The target is a resolvase/invertase-type recombinase catalytic domain-containing protein from Streptomyces.

Target sequence: MGAARPVSALAFIYDRSATRSHSLLDLRLIGCQNYAARWGWEVAGTWVDFGDHAIDIQRPQFGELLDAMRTQAGRRKVICLVHNWGRLAQDGDVCLRQQQRVAQAGGCTATTFDESDERRRAVLSGVGCW

Starting minibinder sequence: SDPMLDFLTQKLKELQNQDGDDGNAKKILTELLSGFKKVKKTVNEKDKEKASYYISMIEAMIKKL

Predicted starting complex, target first:
Amino acid sequence: MGAARPVSALAFIYDRSATRSHSLLDLRLIGCQNYAARWGWEVAGTWVDFGDHAIDIQRPQFGELLDAMRTQAGRRKVICLVHNWGRLAQDGDVCLRQQQRVAQAGGCTATTFDESDERRRAVLSGVGCW
Amino acid sequence: SDPMLDFLTQKLKELQNQDGDDGNAKKILTELLSGFKKVKKTVNEKDKEKASYYISMIEAMIKKL
């Protein structure tokens, strides 16, 4: 018996902005909410790192998101939703590390462009590609 | 997928992979919206669904601006 996943996943929206200008950030957050609504995902919250926190590795709001995700992962499908991969990091290796942190919290990462690390994990485990 | 749909999608990604000012964002989004609407009329059903999704997203963004 495979694990039954809830029909309604929980989306944990993440973004970062090196500047305090809200306009492009606000557009990305609207894109994330529109995407979650398209799939019927419940939005658990929105976490945003600003300024120096947006560009250094610590990312305290991303850490808070991961903590919140851990509390729900045993009960529901949990998804870290970003507008695009650049919201996790500009550098590809750093981006993969942040995706790994989401996986370690029990979830997967998706973008509003239908990109997800969930499909990669399913392939590696043999589920869904056989 | 349709090459023009892919091109418009890439342009949307490029706009949204920036921080800071949105000086031309409304103009760019309006042009993309027109492009997605046009492409929607000529593509297969899977790509129509994709185009409709981007149209919905862009319309929500323009209302914010």

All structures and binding outcomes described here come from prediction, and none has been measured.

Taken alone, the binder mutation Glu49Arg is predicted to weaken binding relative to the starting design, which serves as the reference. Glu49, in helix 3, grazes target Arg38, whereas arginine finds no stable partner. Placing a positive charge near Arg38 is a plausible cause. The mutation is dropped.

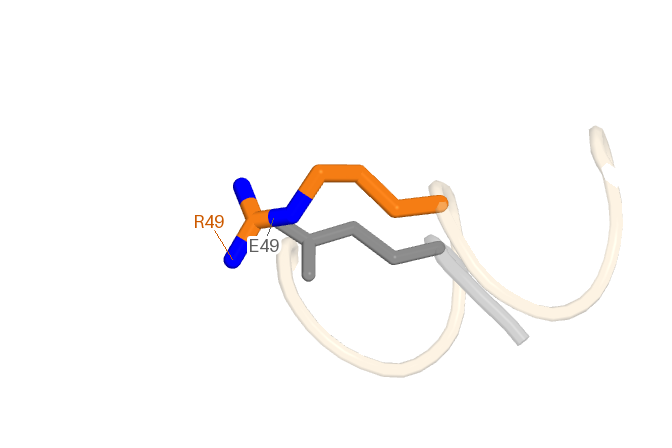
Glu49Arg, with the old side chain in gray and the new in orange; target residues, blue in close-ups, are too distant to appear here. These views use one predicted model apiece and draw its polar contacts as dashes; some don't hold up in repeat predictions, and the text doesn't count them.

Summary for Asp19His+Ser56Glu: a large predicted setback. In the reference, loop residue Asp19 forms salt bridges with target Arg28 and Arg87, rests against target Ser17 and hydrogen-bonds to the backbone of target Ala18. Ser56, in helix 3, hydrogen-bonds to target Asn34. The mutant cannot be placed reliably on the target, so its contacts are unknown, and neither mutation can be blamed individually.

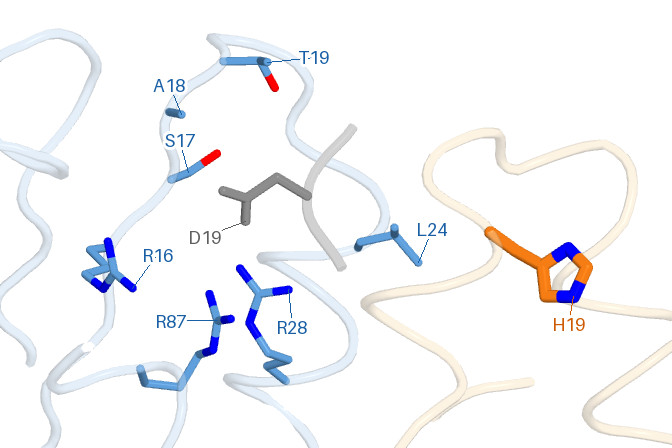
Asp19His, with the mutant superposed on the reference pose, near target Ser17, Ala18, Arg28 and Arg87.

For binding to the target, Asp19Thr+Asp22Leu is predicted to be strongly detrimental. It replaces both the aspartate that pairs with the target's arginines and Asp22, which lies against target Leu24. Again, no reliable bound arrangement emerges. Loss of negative charge from the loop may be responsible, and both aspartates are retained.

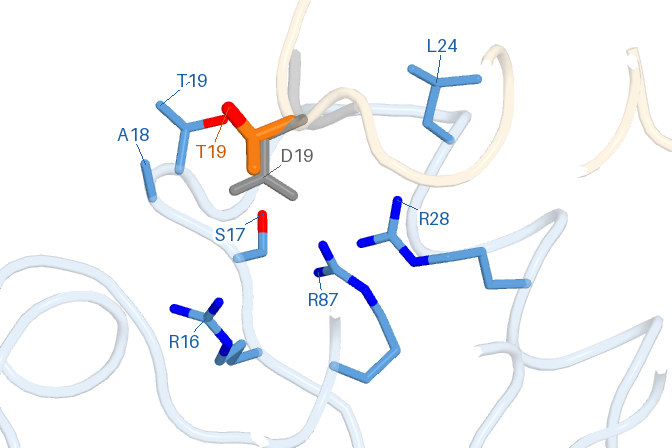
Asp19Thr among target residues including Ser17, Ala18, Arg28 and Arg87.

According to the prediction, the Lys64Tyr mutant binds better than the reference. Lys64, at the end of helix 3, lies against target Leu27 and Ile30. Tyrosine keeps these contacts and adds packing and a hydrogen bond with target Asp26. An aromatic ring with a polar tip probably suits this hydrophobic patch and its acidic edge. The mutant becomes the reference.

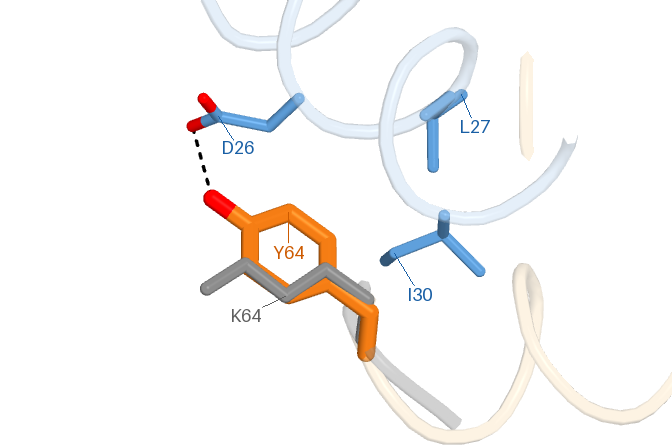
Lys64Tyr beside target Asp26, Leu27 and Ile30.

As modelled, the Met57His+Tyr64Phe mutant may well bind less tightly than the reference. In helix 3, Met57 makes only glancing contacts, while histidine sits against target Gly31 and Thr112 and hydrogen-bonds to target His83. Phe64 loses the hydrogen bond to target Asp26 and the contact with target Leu27. The missing hydroxyl or the cost of enclosing a polar histidine could be responsible. Neither mutation is kept.

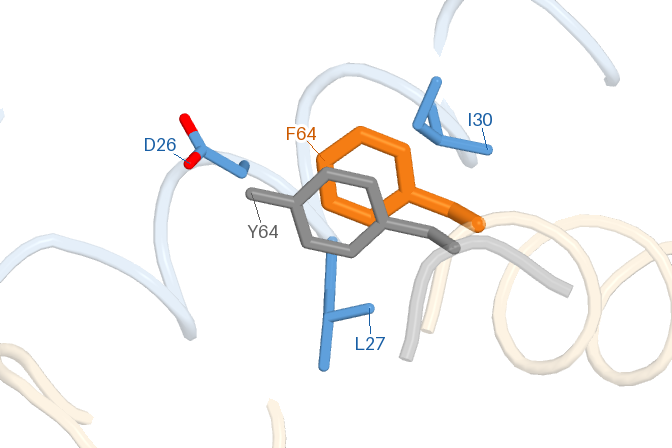
Tyr64Phe beside target Asp26, Leu27 and Ile30.

Summary for Gln16Asn: a neutral change in predicted binding. At this helix 1 position, both residues pack against target Arg28 and His83 and make backbone hydrogen bonds to target Arg28 and Asn84. Glutamine's extra methylene therefore seems dispensable. The reference keeps Gln16.

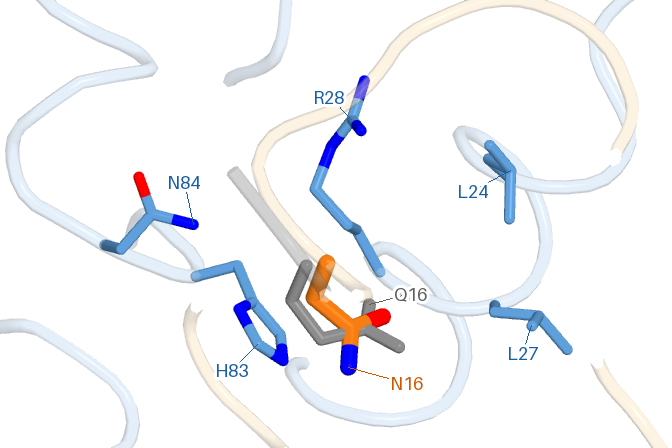
Gln16Asn with target residues including Arg28, His83 and Asn84.

For binding to the target, Gly20Thr is expected to be detrimental. The backbone of loop residue Gly20 hydrogen-bonds to target Thr19 and to the backbones of target Ser23 and Leu24. Threonine merely brushes Leu24. Binder Asp19 also loses target Ser17 and Ala18, and binder Gln16 its bond to target Asn84. Glycine, which stays, probably permits a close approach that a branched side chain prevents.

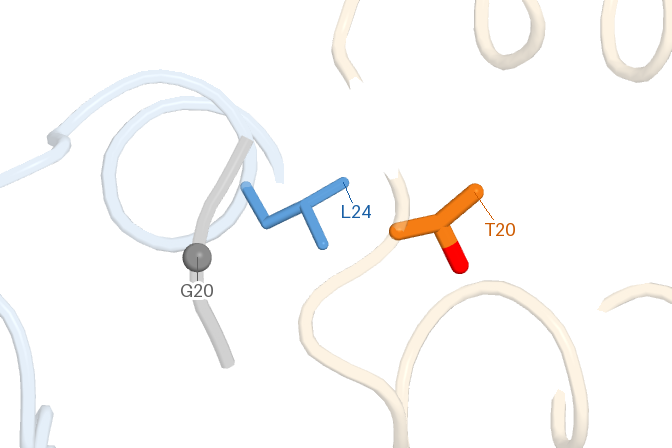
Gly20Thr near target Leu24, with the reference binder superposed on the mutant pose.

According to the prediction, the Tyr54Gln+Ala60Gln mutant binds far worse than the reference. In helix 3, Tyr54 packs against target Phe113, which Gln54 scarcely reaches. Ala60 only grazes target Ile30, whereas Gln60 hydrogen-bonds to target Asn34. Despite some contacts gained elsewhere, binder Ser56 loses its own bond to Asn34, and binder Tyr53 disengages from target Thr112. Lost aromatic packing and competition for Asn34 are both possible causes, and the pair is discarded.

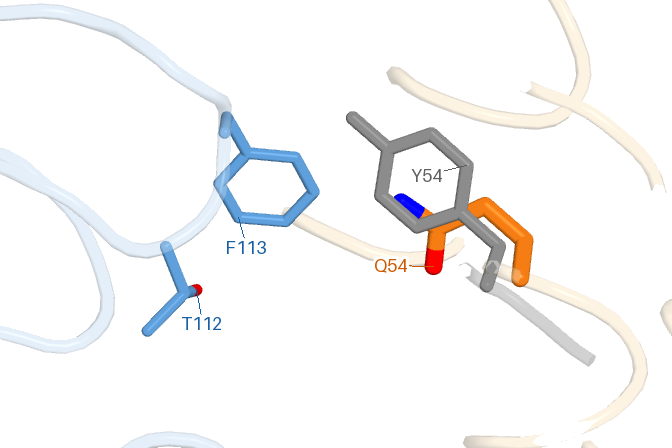
Tyr54Gln next to target Thr112 and Phe113.

Taken alone, Asp19Glu is predicted to loosen binding. Glutamate preserves the charge and the salt bridge to target Arg87 but gives up target Ser17, Ala18 and Arg28. Binder Gln16 gains a hydrogen bond to target His83 while losing target Arg28, and binder Asn17 loses its bond to target Arg87. The site appears to need aspartate's shorter reach as well as its charge.

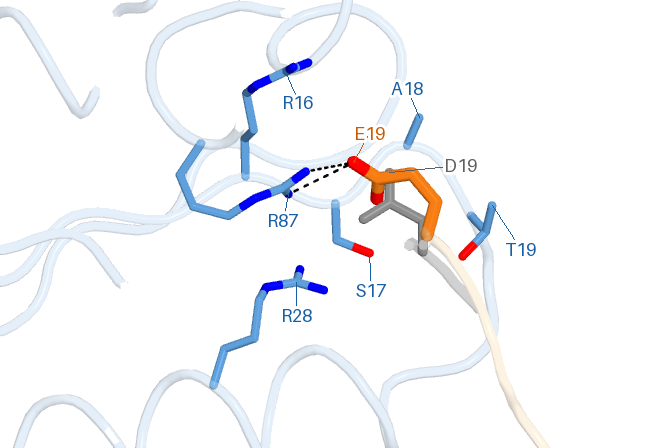
Asp19Glu among target residues including Ser17, Ala18, Arg28 and Arg87.

Summary for Glu49Asn: a neutral change in computed binding. In the current reference, Glu49 forms a salt bridge with target Arg38, which asparagine only skims. The bridge thus seems to contribute little, suggesting that the earlier arginine suffered from its own charge or bulk. Glu49 is retained.

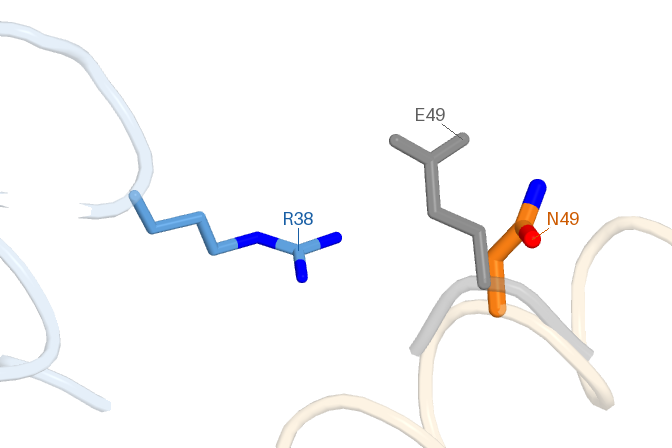
Glu49Asn opposite target Arg38.

For binding to the target, Asn17Tyr+Ser56Leu is predicted to be highly detrimental. At binder loop position 17, a hydrogen bond to target Arg87 gives way to packing against target Asn84 and Gly86. Leu56 cannot reproduce serine's bond to target Asn34. Binder Asp22 gains a bond to target Ser23, but binder Gln18 loses target Arg28, and Asp19 loses target Ser17 and Ala18. The ring may displace the loop, although the two mutations' effects cannot be separated.

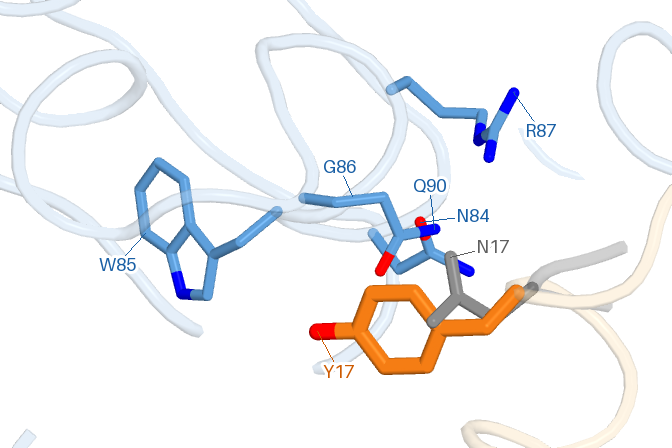
Asn17Tyr with target residues including Asn84, Gly86 and Arg87.

According to the prediction, the Gln16Thr mutant binds better than the reference. Threonine keeps the backbone bond to target Arg28 and the contact with target His83, but loses the packing against Arg28 and the bond to target Asn84. Binder Gln18 now reaches target Leu24. A compact, branched residue may help the adjoining loop settle, though the contacts do not clearly explain the gain. Thr16 joins Tyr64 in the reference.

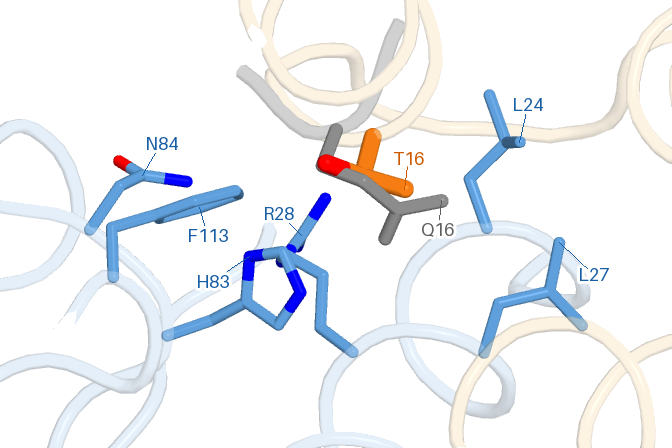
Gln16Thr with target residues including Leu24, Arg28, His83 and Asn84.

Taken alone, the Thr16Lys mutant is predicted to bind far less tightly than the reference. Lysine preserves threonine's contacts, and the salt bridge from binder Glu49 to target Arg38 reappears, but binder Gln18 and Gly20 lose target Leu24 and Thr19, respectively. These shifts hardly account for so large an effect, and repulsion from target Arg28 may contribute. Thr16 stays.

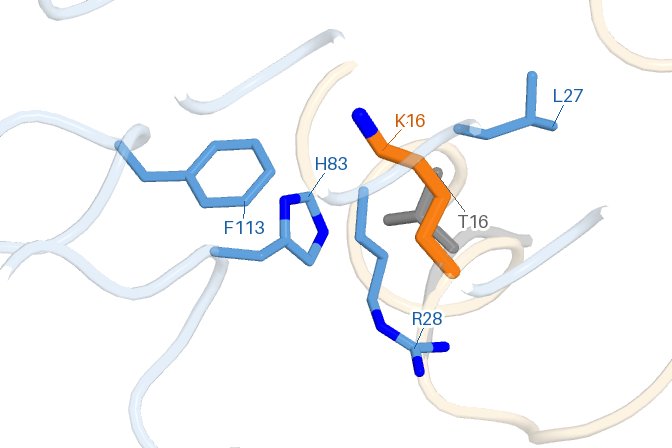
Thr16Lys with target Leu27, Arg28, His83 and Phe113.

Summary for Asp19Met: a predicted setback. Methionine makes none of aspartate's salt bridges or other contacts and only brushes target Gln90. Neighboring Gly20 also loses its backbone bonds to target Thr19, Ser23 and Leu24. This suggests that Asp19, which is kept, anchors the surrounding loop.

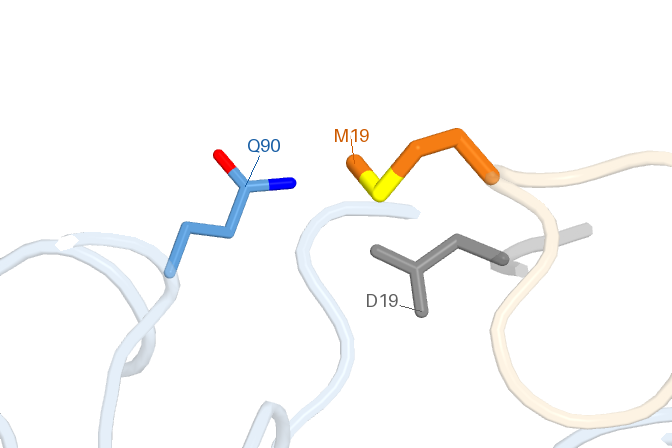
Asp19Met near target Gln90, with the reference binder superposed on the mutant pose.

For binding to the target, Thr16Leu+Tyr64Lys is computed to be neutral. Leu16 keeps threonine's contacts and adds packing against target Leu27 and Arg28. Lys64 still touches target Ile30 but loses tyrosine's packing and hydrogen bond with target Asp26. Since tyrosine outperformed lysine earlier, leucine may be offsetting a loss, but it is not examined alone. The reference is unchanged.

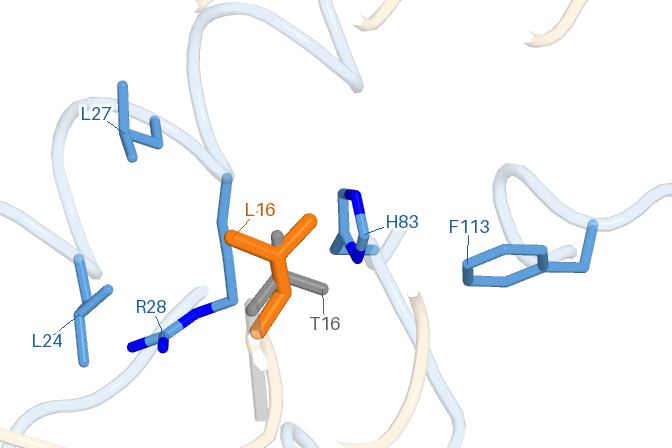
Thr16Leu with target residues including Leu27, Arg28 and His83.

According to the prediction, the Asn17Ser+Asp21Ser mutant binds about as well as the reference. Ser17 replaces asparagine's hydrogen bond to target Arg87 with one from its backbone and adds another to target Asn84. Binder Asp21 rests against target Ser21 and hydrogen-bonds to target His22 and Ser23, while its replacement bonds to target Ser21 and Ser23. These small polar residues seem to offer the loop an equivalent network, and they are not adopted.

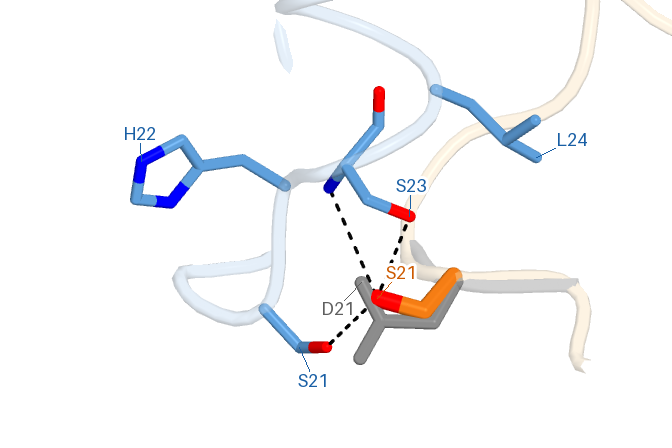
Binder Asp21Ser alongside target Ser21, His22, Ser23 and Leu24.

As modelled, the Leu15Phe+Val43Gly mutant may well bind more tightly than the reference. Leu15, in helix 1, scarcely reaches target Leu24, whereas the larger phenylalanine packs against it. Binder loop position 43 makes no lasting target contact as either residue. Binder Asp19 gains packing with target Ala18, while binder Gln18 and Met57 lose theirs with target Leu24 and Gly31, respectively. Better hydrophobic coverage of Leu24 is a likely explanation, but an indirect effect of Gly43 cannot be excluded. Both mutations are kept.

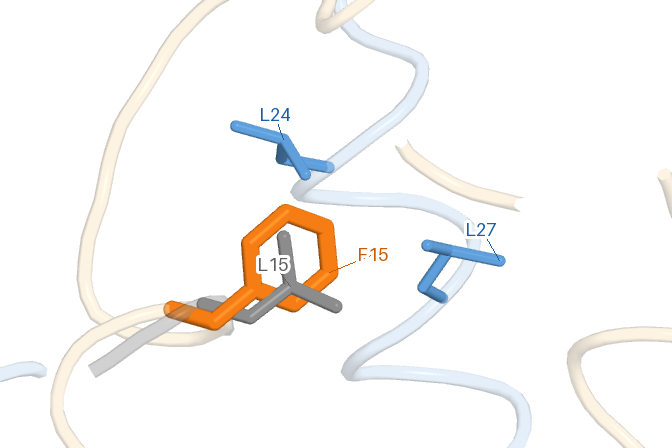
Leu15Phe beside target Leu24 and Leu27.

The best design overall is Leu15Phe+Gln16Thr+Val43Gly+Lys64Tyr. It is predicted to bind far better than the starting design, and its interface is modelled with confidence.

Final sequence: SDPMLDFLTQKLKEFTNQDGDDGNAKKILTELLSGFKKVKKTGNEKDKEKASYYISMIEAMIKYL

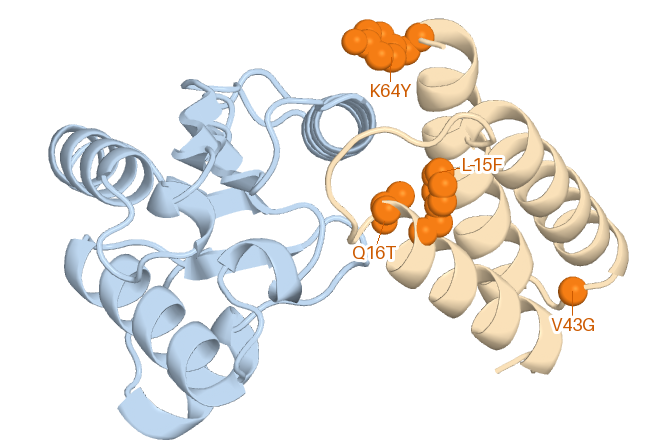
The whole final complex, with the target in pale blue, the binder in pale orange and side chains that differ from the start as orange spheres.

The predictions favor a binder with a closely fitted polar loop supported by packing from two helices. The loop needs aspartate at position 19, to pair with target Arg28 and Arg87, and glycine at 20, for backbone hydrogen bonding. Small polar residues serve at 17 and 21. In helix 1, threonine is preferred at 16, against target His83, and phenylalanine at 15, examined only together with Gly43, covers target Leu24. In helix 3, tyrosine is preferred at 64, against target Asp26, Leu27 and Ile30. The best design also keeps binder Thr9, Leu12, Lys13 and Tyr54 around target Phe113, binder Tyr53 against target Tyr35, Arg38 and Thr112, and binder Ser56 bonded to target Asn34.

The predictions disfavor replacing binder Asp19, even with glutamate, putting threonine at 20, or introducing a positive residue at 16 or 49. On the weaker evidence of double mutants, they also argue against bulky residues at 17 or 56, and against losing the ring at 54 or the hydroxyl at 64.